User: A tyrosine sits on a strand of my target, in a site it shares with methionine, leucine, valine and several charged residues. The target is a carboxypeptidase regulatory-like domain-containing protein from Filimonas, possibly just one domain of it, and the binder is a nanobody.

Target: MIMSITDSYRFVPYTIKGSVVAASDQRPLEKVYVSAVMGEEEALTDKNGNFELHTWQHLPITVQVVHADFVSEKVVLTDVSEKQVFRLRKK

Starting nanobody: QVQLQESGGGLVQPGGSLRLSCAASGDVSSVVVLGWYRQSPGKQRELVATILSDGSTNHVYSVKGRFTISRENAKNAWYLQMNSLKPEDTGVYYCHAFGYSGVRSWGQGTQVTVSS

The two are predicted to dock like this:
Amino acid sequence: MIMSITDSYRFVPYTIKGSVVAASDQRPLEKVYVSAVMGEEEALTDKNGNFELHTWQHLPITVQVVHADFVSEKVVLTDVSEKQVFRLRKK
Amino acid sequence: QVQLQESGGGLVQPGGSLRLSCAASGDVSSVVVLGWYRQSPGKQRELVATILSDGSTNHVYSVKGRFTISRENAKNAWYLQMNSLKPEDTGVYYCHAFGYSGVRSWGQGTQVTVSS
């Protein structure tokens, strides 16, 4: 299996692109904390709910998604080639 | 804006313990993550532990089981309890806050020296 050798010798980080929306009405959520490694690989969503996160983690990658007004989520990604959409439920 | 000040560093023998404090003032409610970082002589600053506003924590492998990050909401303070200290834990320890409203701030650092 070539995937494990390629992943083990990766010399650039994965780029995870996506958006965060409210689960109830799909409205974009600004200032959501998104992290693969807390304190190091982290971002906040912009006014359109979009984020870009760079990670040296090997797949599968667990991403933490946190906003003060919403239930925190941990999302496990097995592929990062596509844009992600994370949905948060209101507290 | 958040202002951070570390305290609690000092000289300790191997196997000893220290408790570091990070006191915060200003827009503390905007802090989403507080991290402890350290910089050993001749090395780059590295993450030690983090705590999120929801209470979840992460500790790097080299300190897991020995160090514990925590928060005391009533005092706007975070702590790093360091047990079973080793000479390789020597360095300057910094707290760092990241969060809403442009919060991104470092403390000034506190020296920890583990030496017999």
């Amino acid at each position: 299996m070539i995937m494990s050798i390629t992943d083990s010798y990766r010399f650039v980080p994965y780029t995870i692109k996506g958006s965060v929306v409210a689960a109830s009405d799909q409205r974009p959520l600004e200032k959501v904390y998104v992290s693969a490694v807390m304190g190091e690989e982290e971002a906040l969503t912009d006014k359109n709910g979009n984020f870009e996160l760079h990670t040296w983690q090997h797949l599968p990658i667990t991403v933490q998604v946190v906003h003060a007004d919403f239930v925190s989520e941990k999302v496990v990604l097995t592929d990062v080639s596509e844009k992600q959409v994370f949905r948060l439920r209101k507290k | 804006q958040v202002q951070l000040q570390e305290s609690g560093g000092g000289l300790v023998q191997p196997g000893g313990s220290l408790r570091l404090s990070c006191a915060a003032s200003g827009d503390v409610s905007s802090v989403v993550v507080l991290g402890w970082y350290r910089q050993s002589p001749g090395k780059q600053r590295e993450l030690v532990a983090t705590i999120l506003s929801d209470g979840s924590t992460n500790h790097v492998y080299s300190v897991k089981g020995r160090f514990t990050i925590s928060r005391e909401n009533a005092k706007n303070a975070w702590y790093l309890q360091m047990n079973s200290l080793k000479p390789e834990d020597t360095g300057v320890y910094y707290c760092h806050a990241f969060g809403y409203s442009g919060v991104r701030s470092w403390g000034q650092g506190t020296q920890v020296t583990v030496s017999s």

How do they meet?

Reply: Every structure and outcome here is computed, so treat each as a plausible prediction that no experiment has checked. Numbering runs sequentially along each chain, without an antibody scheme.

That tyrosine, target Y33, lies against binder V32 and V33 in CDR1, L52 in CDR2 and F98 in CDR3. Binder T50, L52 and N58 gather around target M38, while binder Y100 reaches target K31 and A68. In the binder's framework, Y37 hydrogen-bonds to the backbone of target G39, and L47 rests against target E40.

User: With that as the working design, what does S56Y+F98N do?

Reply: The modelled interface deteriorates sharply. Binder S56, in CDR2, originally grazes target Q64, while F98 covers target Y33, E42 and L44. The variant cannot be placed reliably. Trading a broad ring for a small amide is a plausible cause, though the two substitutions are not separated.

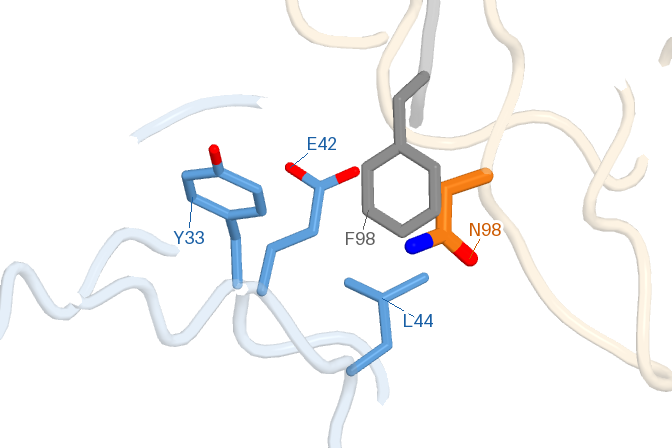
F98N beside target Y33, E42 and L44, with the old side chain gray, the new one orange and target residues blue. Each close-up shows one of several predicted models, with close polar atoms joined by dashes; the discussion ignores those that don't recur across predictions.

User: What about V32N+L52A?

Reply: It is predicted to bind far worse, and no dependable arrangement emerges. In the working design both residues touch target Y33, and L52 also meets target M38. Making one polar and shortening the other probably strips nonpolar cover from the tyrosine.

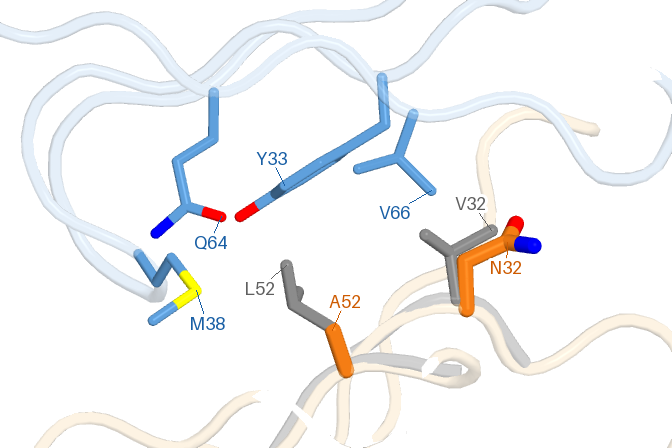
V32N+L52A laid onto the earlier design's pose, with target Y33, M38, Q64 and V66.

User: And D54S+F98I?

Reply: This pair is far inferior by the score. Binder D54, in CDR2, starts with a hydrogen bond to target S72, which serine may be too short to make. Isoleucine stays hydrophobic but lacks the flat face that F98 offers the target. The variant's placement is too uncertain to show new contacts.

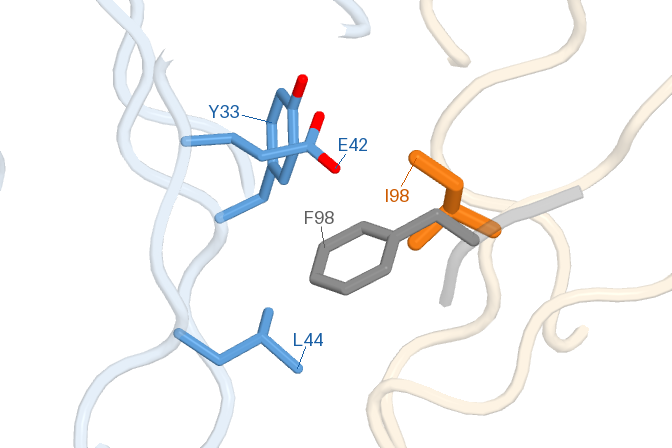
F98I with target Y33, E42 and L44.

User: How does S53F+S56T fare in CDR2?

Reply: The modelled interface improves, and this becomes the working design. Where serine only brushes target V66, phenylalanine lies across target V66, H67 and A68. Binder T56 stays peripheral, near target Q64 and now M38. Elsewhere, binder L52 gains target V66, and binder R104 forms a salt bridge with target E42. Binder N58 loses target M38, and binder Y100 loses its hydrogen bond to the target's A68 backbone. Burying more nonpolar surface under the ring is the likeliest explanation, but neither substitution is tested alone.

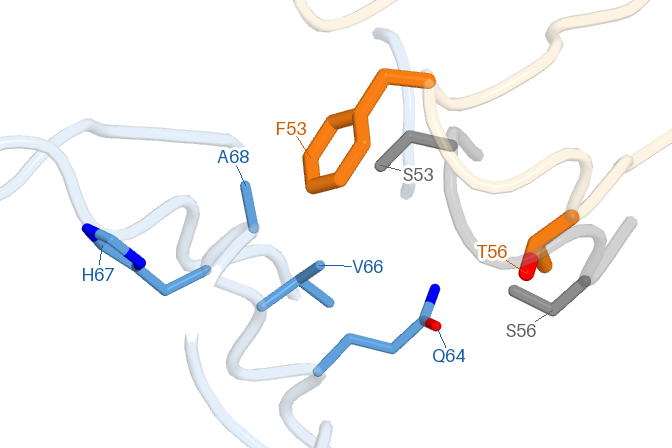
S53F+S56T with target Q64, V66, H67 and A68.

User: What happens with F98I alone?

Reply: The predicted effect is strongly negative. With the ring that spans target Y33, E42 and L44 replaced, the nanobody has no convincing placement. This trial isolates the position, and suggests that hydrophobicity is insufficient there without phenylalanine's size and flatness.

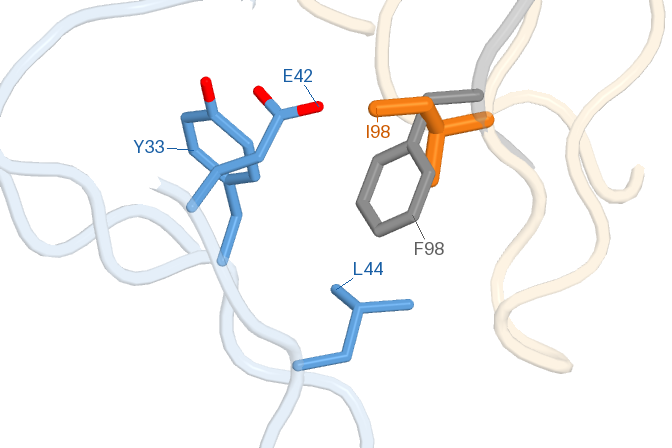
F98I among target Y33, E42 and L44.

User: What comes of L52F+T56E?

Reply: It is about level by the score, so the working design stays. Binder F52 meets target Y33, M38 and V66 as leucine does, and E56 hydrogen-bonds to target S72. The nanobody shifts: its Y37 gains contact and a backbone hydrogen bond with target M38, and its D54 forms a salt bridge with target K91. However, binder L47 leaves target E40, and binder F53 leaves target V66 and H67. Gains and losses appear to cancel.

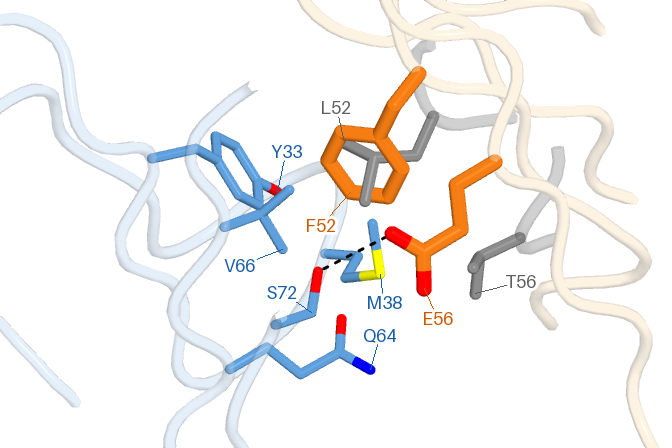
L52F+T56E with target Y33, M38, Q64, V66 and S72.

User: And F98N+Y100D, both in CDR3?

Reply: Predicted binding is much worse, with no trustworthy picture of the complex. The binder gives up both the ring beside target Y33 and the ring against target K31. Aspartate could in principle pair with that lysine, but two short polar groups probably cannot replace so much aromatic surface.

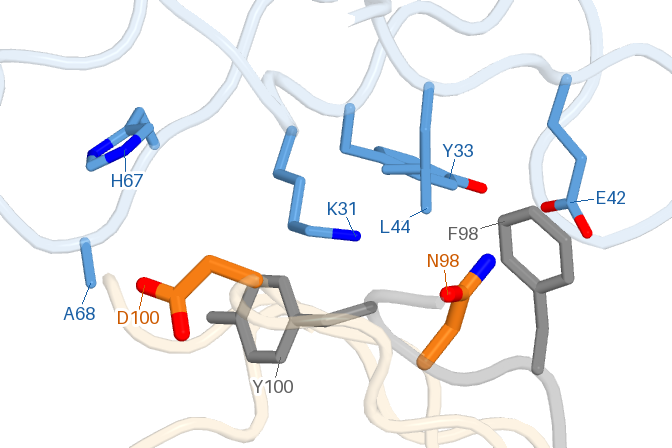
F98N+Y100D with target K31, Y33, E42, L44, H67 and A68.

User: How about D54S+Y100Q?

Reply: The modelled interface deteriorates. Binder D54 lightly touches target V66 and S72, whereas serine holds no lasting contact. Binder Y100 leans on target K31, whereas glutamine only skims target K31 and L44. A ring may suit the lysine's long hydrocarbon stem better, although either substitution could contribute.

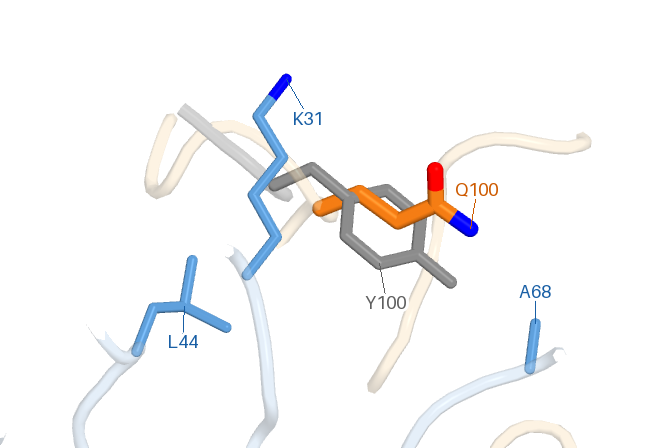
Y100Q with target K31, L44 and A68.

User: What does V32L+T50L give?

Reply: A large negative predicted effect. Binder V32 sits against target Y33 and binder T50 against target M38, but with both leucines the nanobody's position becomes uncertain. These spots may have little room for larger side chains, even nonpolar ones.

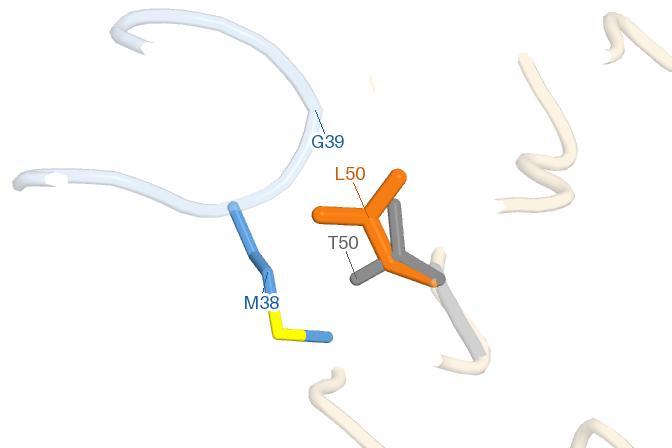
T50L laid onto the earlier design's pose, with target M38 and G39.

User: And T50M?

Reply: It is inferior by the score. Methionine touches target M38 just as threonine does, and binder Y100 even gains target L44, so the contacts do not explain the decline. Threonine's compact shape may simply fit better.

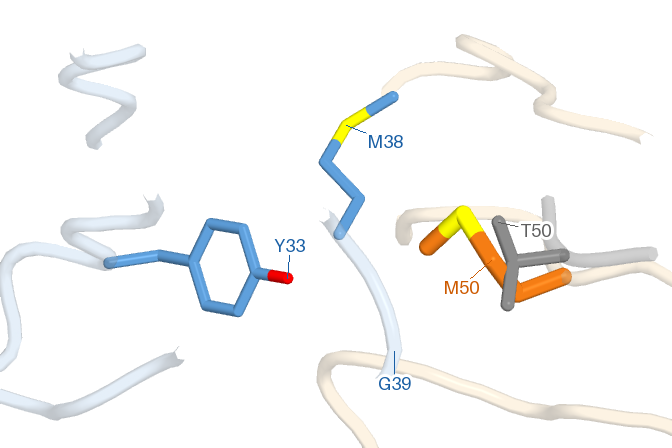
T50M with target Y33, M38 and G39.

User: What is the effect of D54N?

Reply: The nanobody is predicted to bind better, and N54 joins the working design. Both side chains only graze target V66 and S72, so the contacts offer no explanation. Asparagine keeps aspartate's shape without its charge, which might make sitting beside a valine less costly.

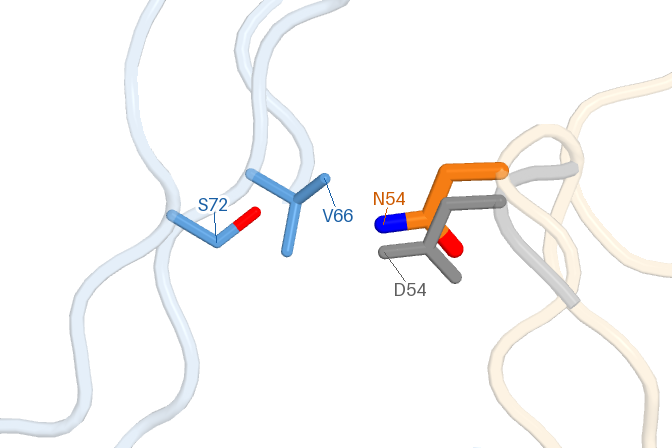
D54N with target V66 and S72.

User: How does G102N do in CDR3?

Reply: The predicted effect is positive, and the substitution is carried forward. Glycine brushes target L44, while asparagine has no consistent target partner. The gains lie elsewhere: binder V32 reaches target L44, binder L52 engages target M38, and binder F98 adds target A43. Replacing a flexible glycine may steady the loop and help other residues settle.

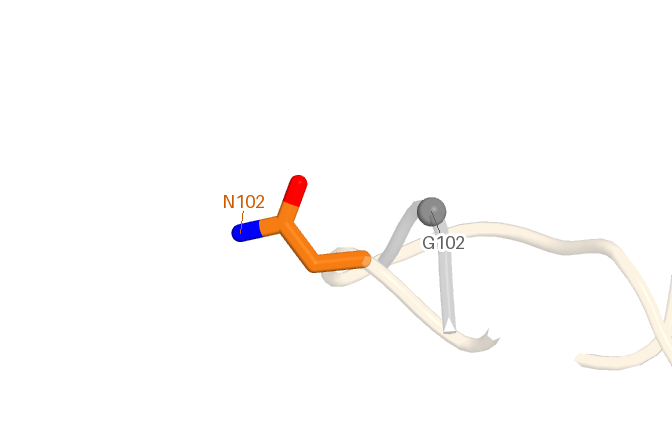
G102N, with no target residue close enough to be drawn.

User: What about N54D+G99L?

Reply: Predicted binding is essentially unchanged, and the working design is kept. Binder position 54 still skims target V66 and S72, and leucine at 99, in CDR3, touches target L44 as faintly as glycine does. Binder F98 loses target A43, and binder Y100 loses target L44. Since N54D undoes a favorable change, G99L might compensate, but the contacts do not show how.

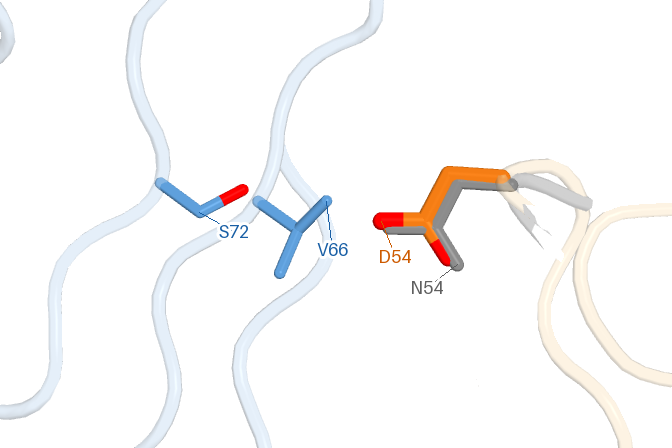
N54D with target V66 and S72.

User: And exchanging the ring types, F53Y+Y100F?

Reply: The modelled interface deteriorates greatly. Binder Y53 stays on target A68 and hydrogen-bonds to its backbone, but loses target V66. Binder F100 keeps target K31 and loses target L44, while binder N58 regains target M38. An added hydrogen bond evidently need not make up for lost nonpolar contact.

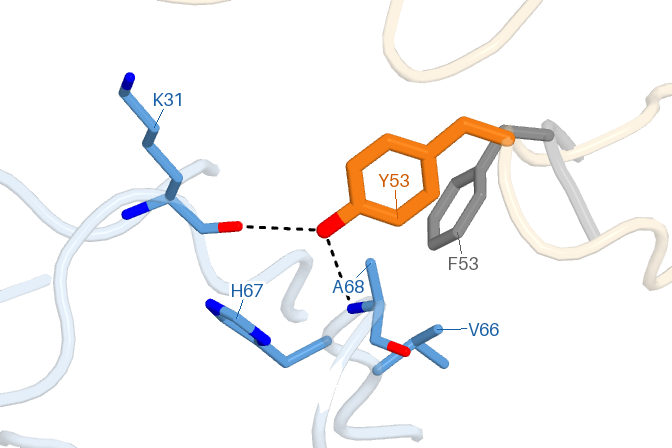
F53Y with target K31, V66, H67 and A68.

User: What follows from L52Q+F53L?

Reply: By the score it is far inferior, and no reliable bound arrangement appears. In the working design, L52 bridges target Y33, M38 and V66, and F53 covers target V66 and A68. A polar amide in the middle of that patch, with a smaller neighbor, probably matches it poorly.

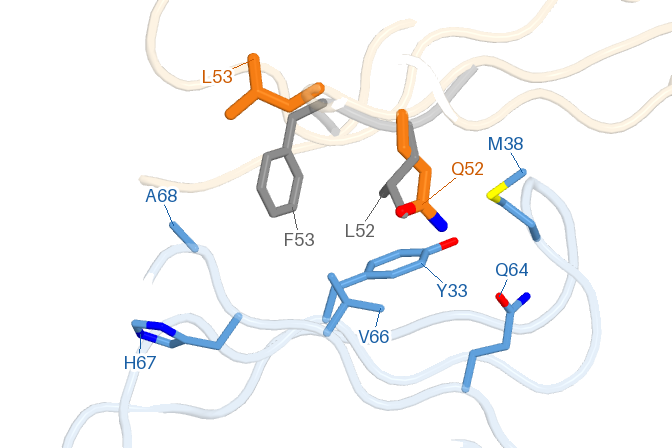
L52Q+F53L laid onto the earlier design's pose, with target Y33, M38, Q64, V66, H67 and A68.

User: What does Y100F do by itself?

Reply: It is predicted to bind worse. The ring stays against target K31 but again loses target L44, so the hydroxyl may help position it. The decline is smaller than with F53Y+Y100F, which implies that F53Y adds harm in that pair.

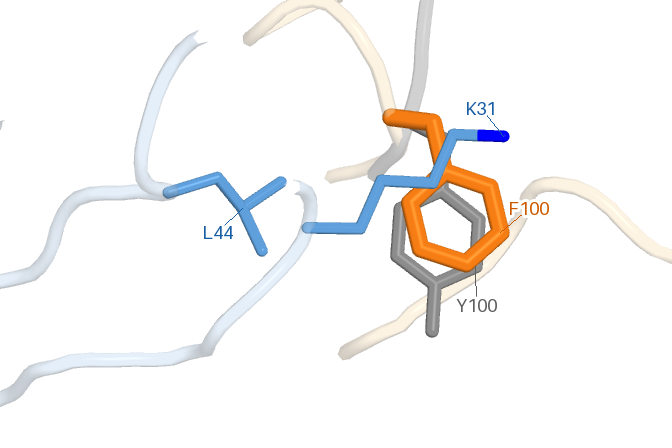
Y100F with target K31 and L44.

User: And T50N+F98L?

Reply: The predicted effect is heavily negative. Binder N50 trades threonine's firm contact with target M38 for glancing ones with target Y33, M38, G39 and E42. Binder L98 keeps target Y33, E42 and L44 but loses A43. The nanobody shifts, bringing its Y37 against target G39 and moving its L47 from target E40 to M38 and G39. Binder V32 comes off target Y33, and binder L52 off target M38. Together the substitutions seem to unseat the center of the interface.

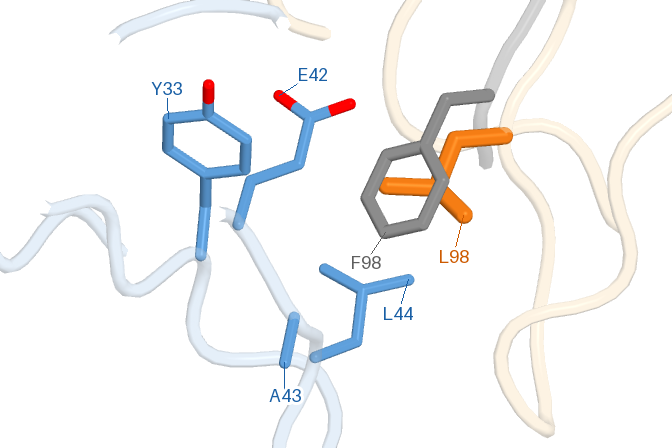
F98L with target Y33, E42, A43 and L44.

User: Which design comes out best overall?

Reply: The one carrying S53F+D54N+S56T+G102N. It is predicted to bind far better than the starting nanobody, and its interface is modelled with confidence.

Final nanobody: QVQLQESGGGLVQPGGSLRLSCAASGDVSSVVVLGWYRQSPGKQRELVATILFNGTTNHVYSVKGRFTISRENAKNAWYLQMNSLKPEDTGVYYCHAFGYSNVRSWGQGTQVTVSS

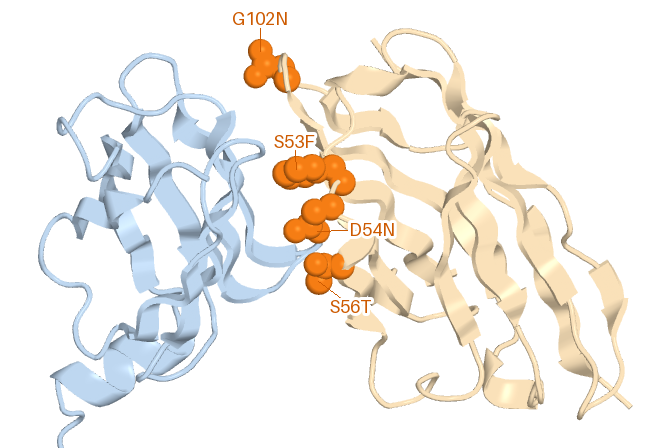
The whole final complex, with the target pale blue, the binder pale orange and side chains that differ from the start as orange spheres.

User: So what does this target want from a binder?

Reply: The predictions favor a closely fitted, largely nonpolar surface around target Y33 and M38. Binder F98 is the clearest requirement, since every replacement tried fares far worse, including isoleucine alone. Around it they favor compact V32 and T50 and a substantial hydrophobic residue at binder position 52, where phenylalanine appears tolerated in place of leucine. Binder V33, Y37 and L47 also make contacts, but are untested.

On the flanks, they favor binder F53 over target V66 and A68, introduced together with binder T56, and binder Y100 against target K31 and L44. Asparagine is preferred to aspartate at binder position 54 and to glycine at 102, despite little direct contact.

They argue against polar or shortened side chains in the binder's central patch, extra bulk at 50, removing the hydroxyl at 100 and adding one at 53, bearing in mind that much of the evidence comes from paired substitutions.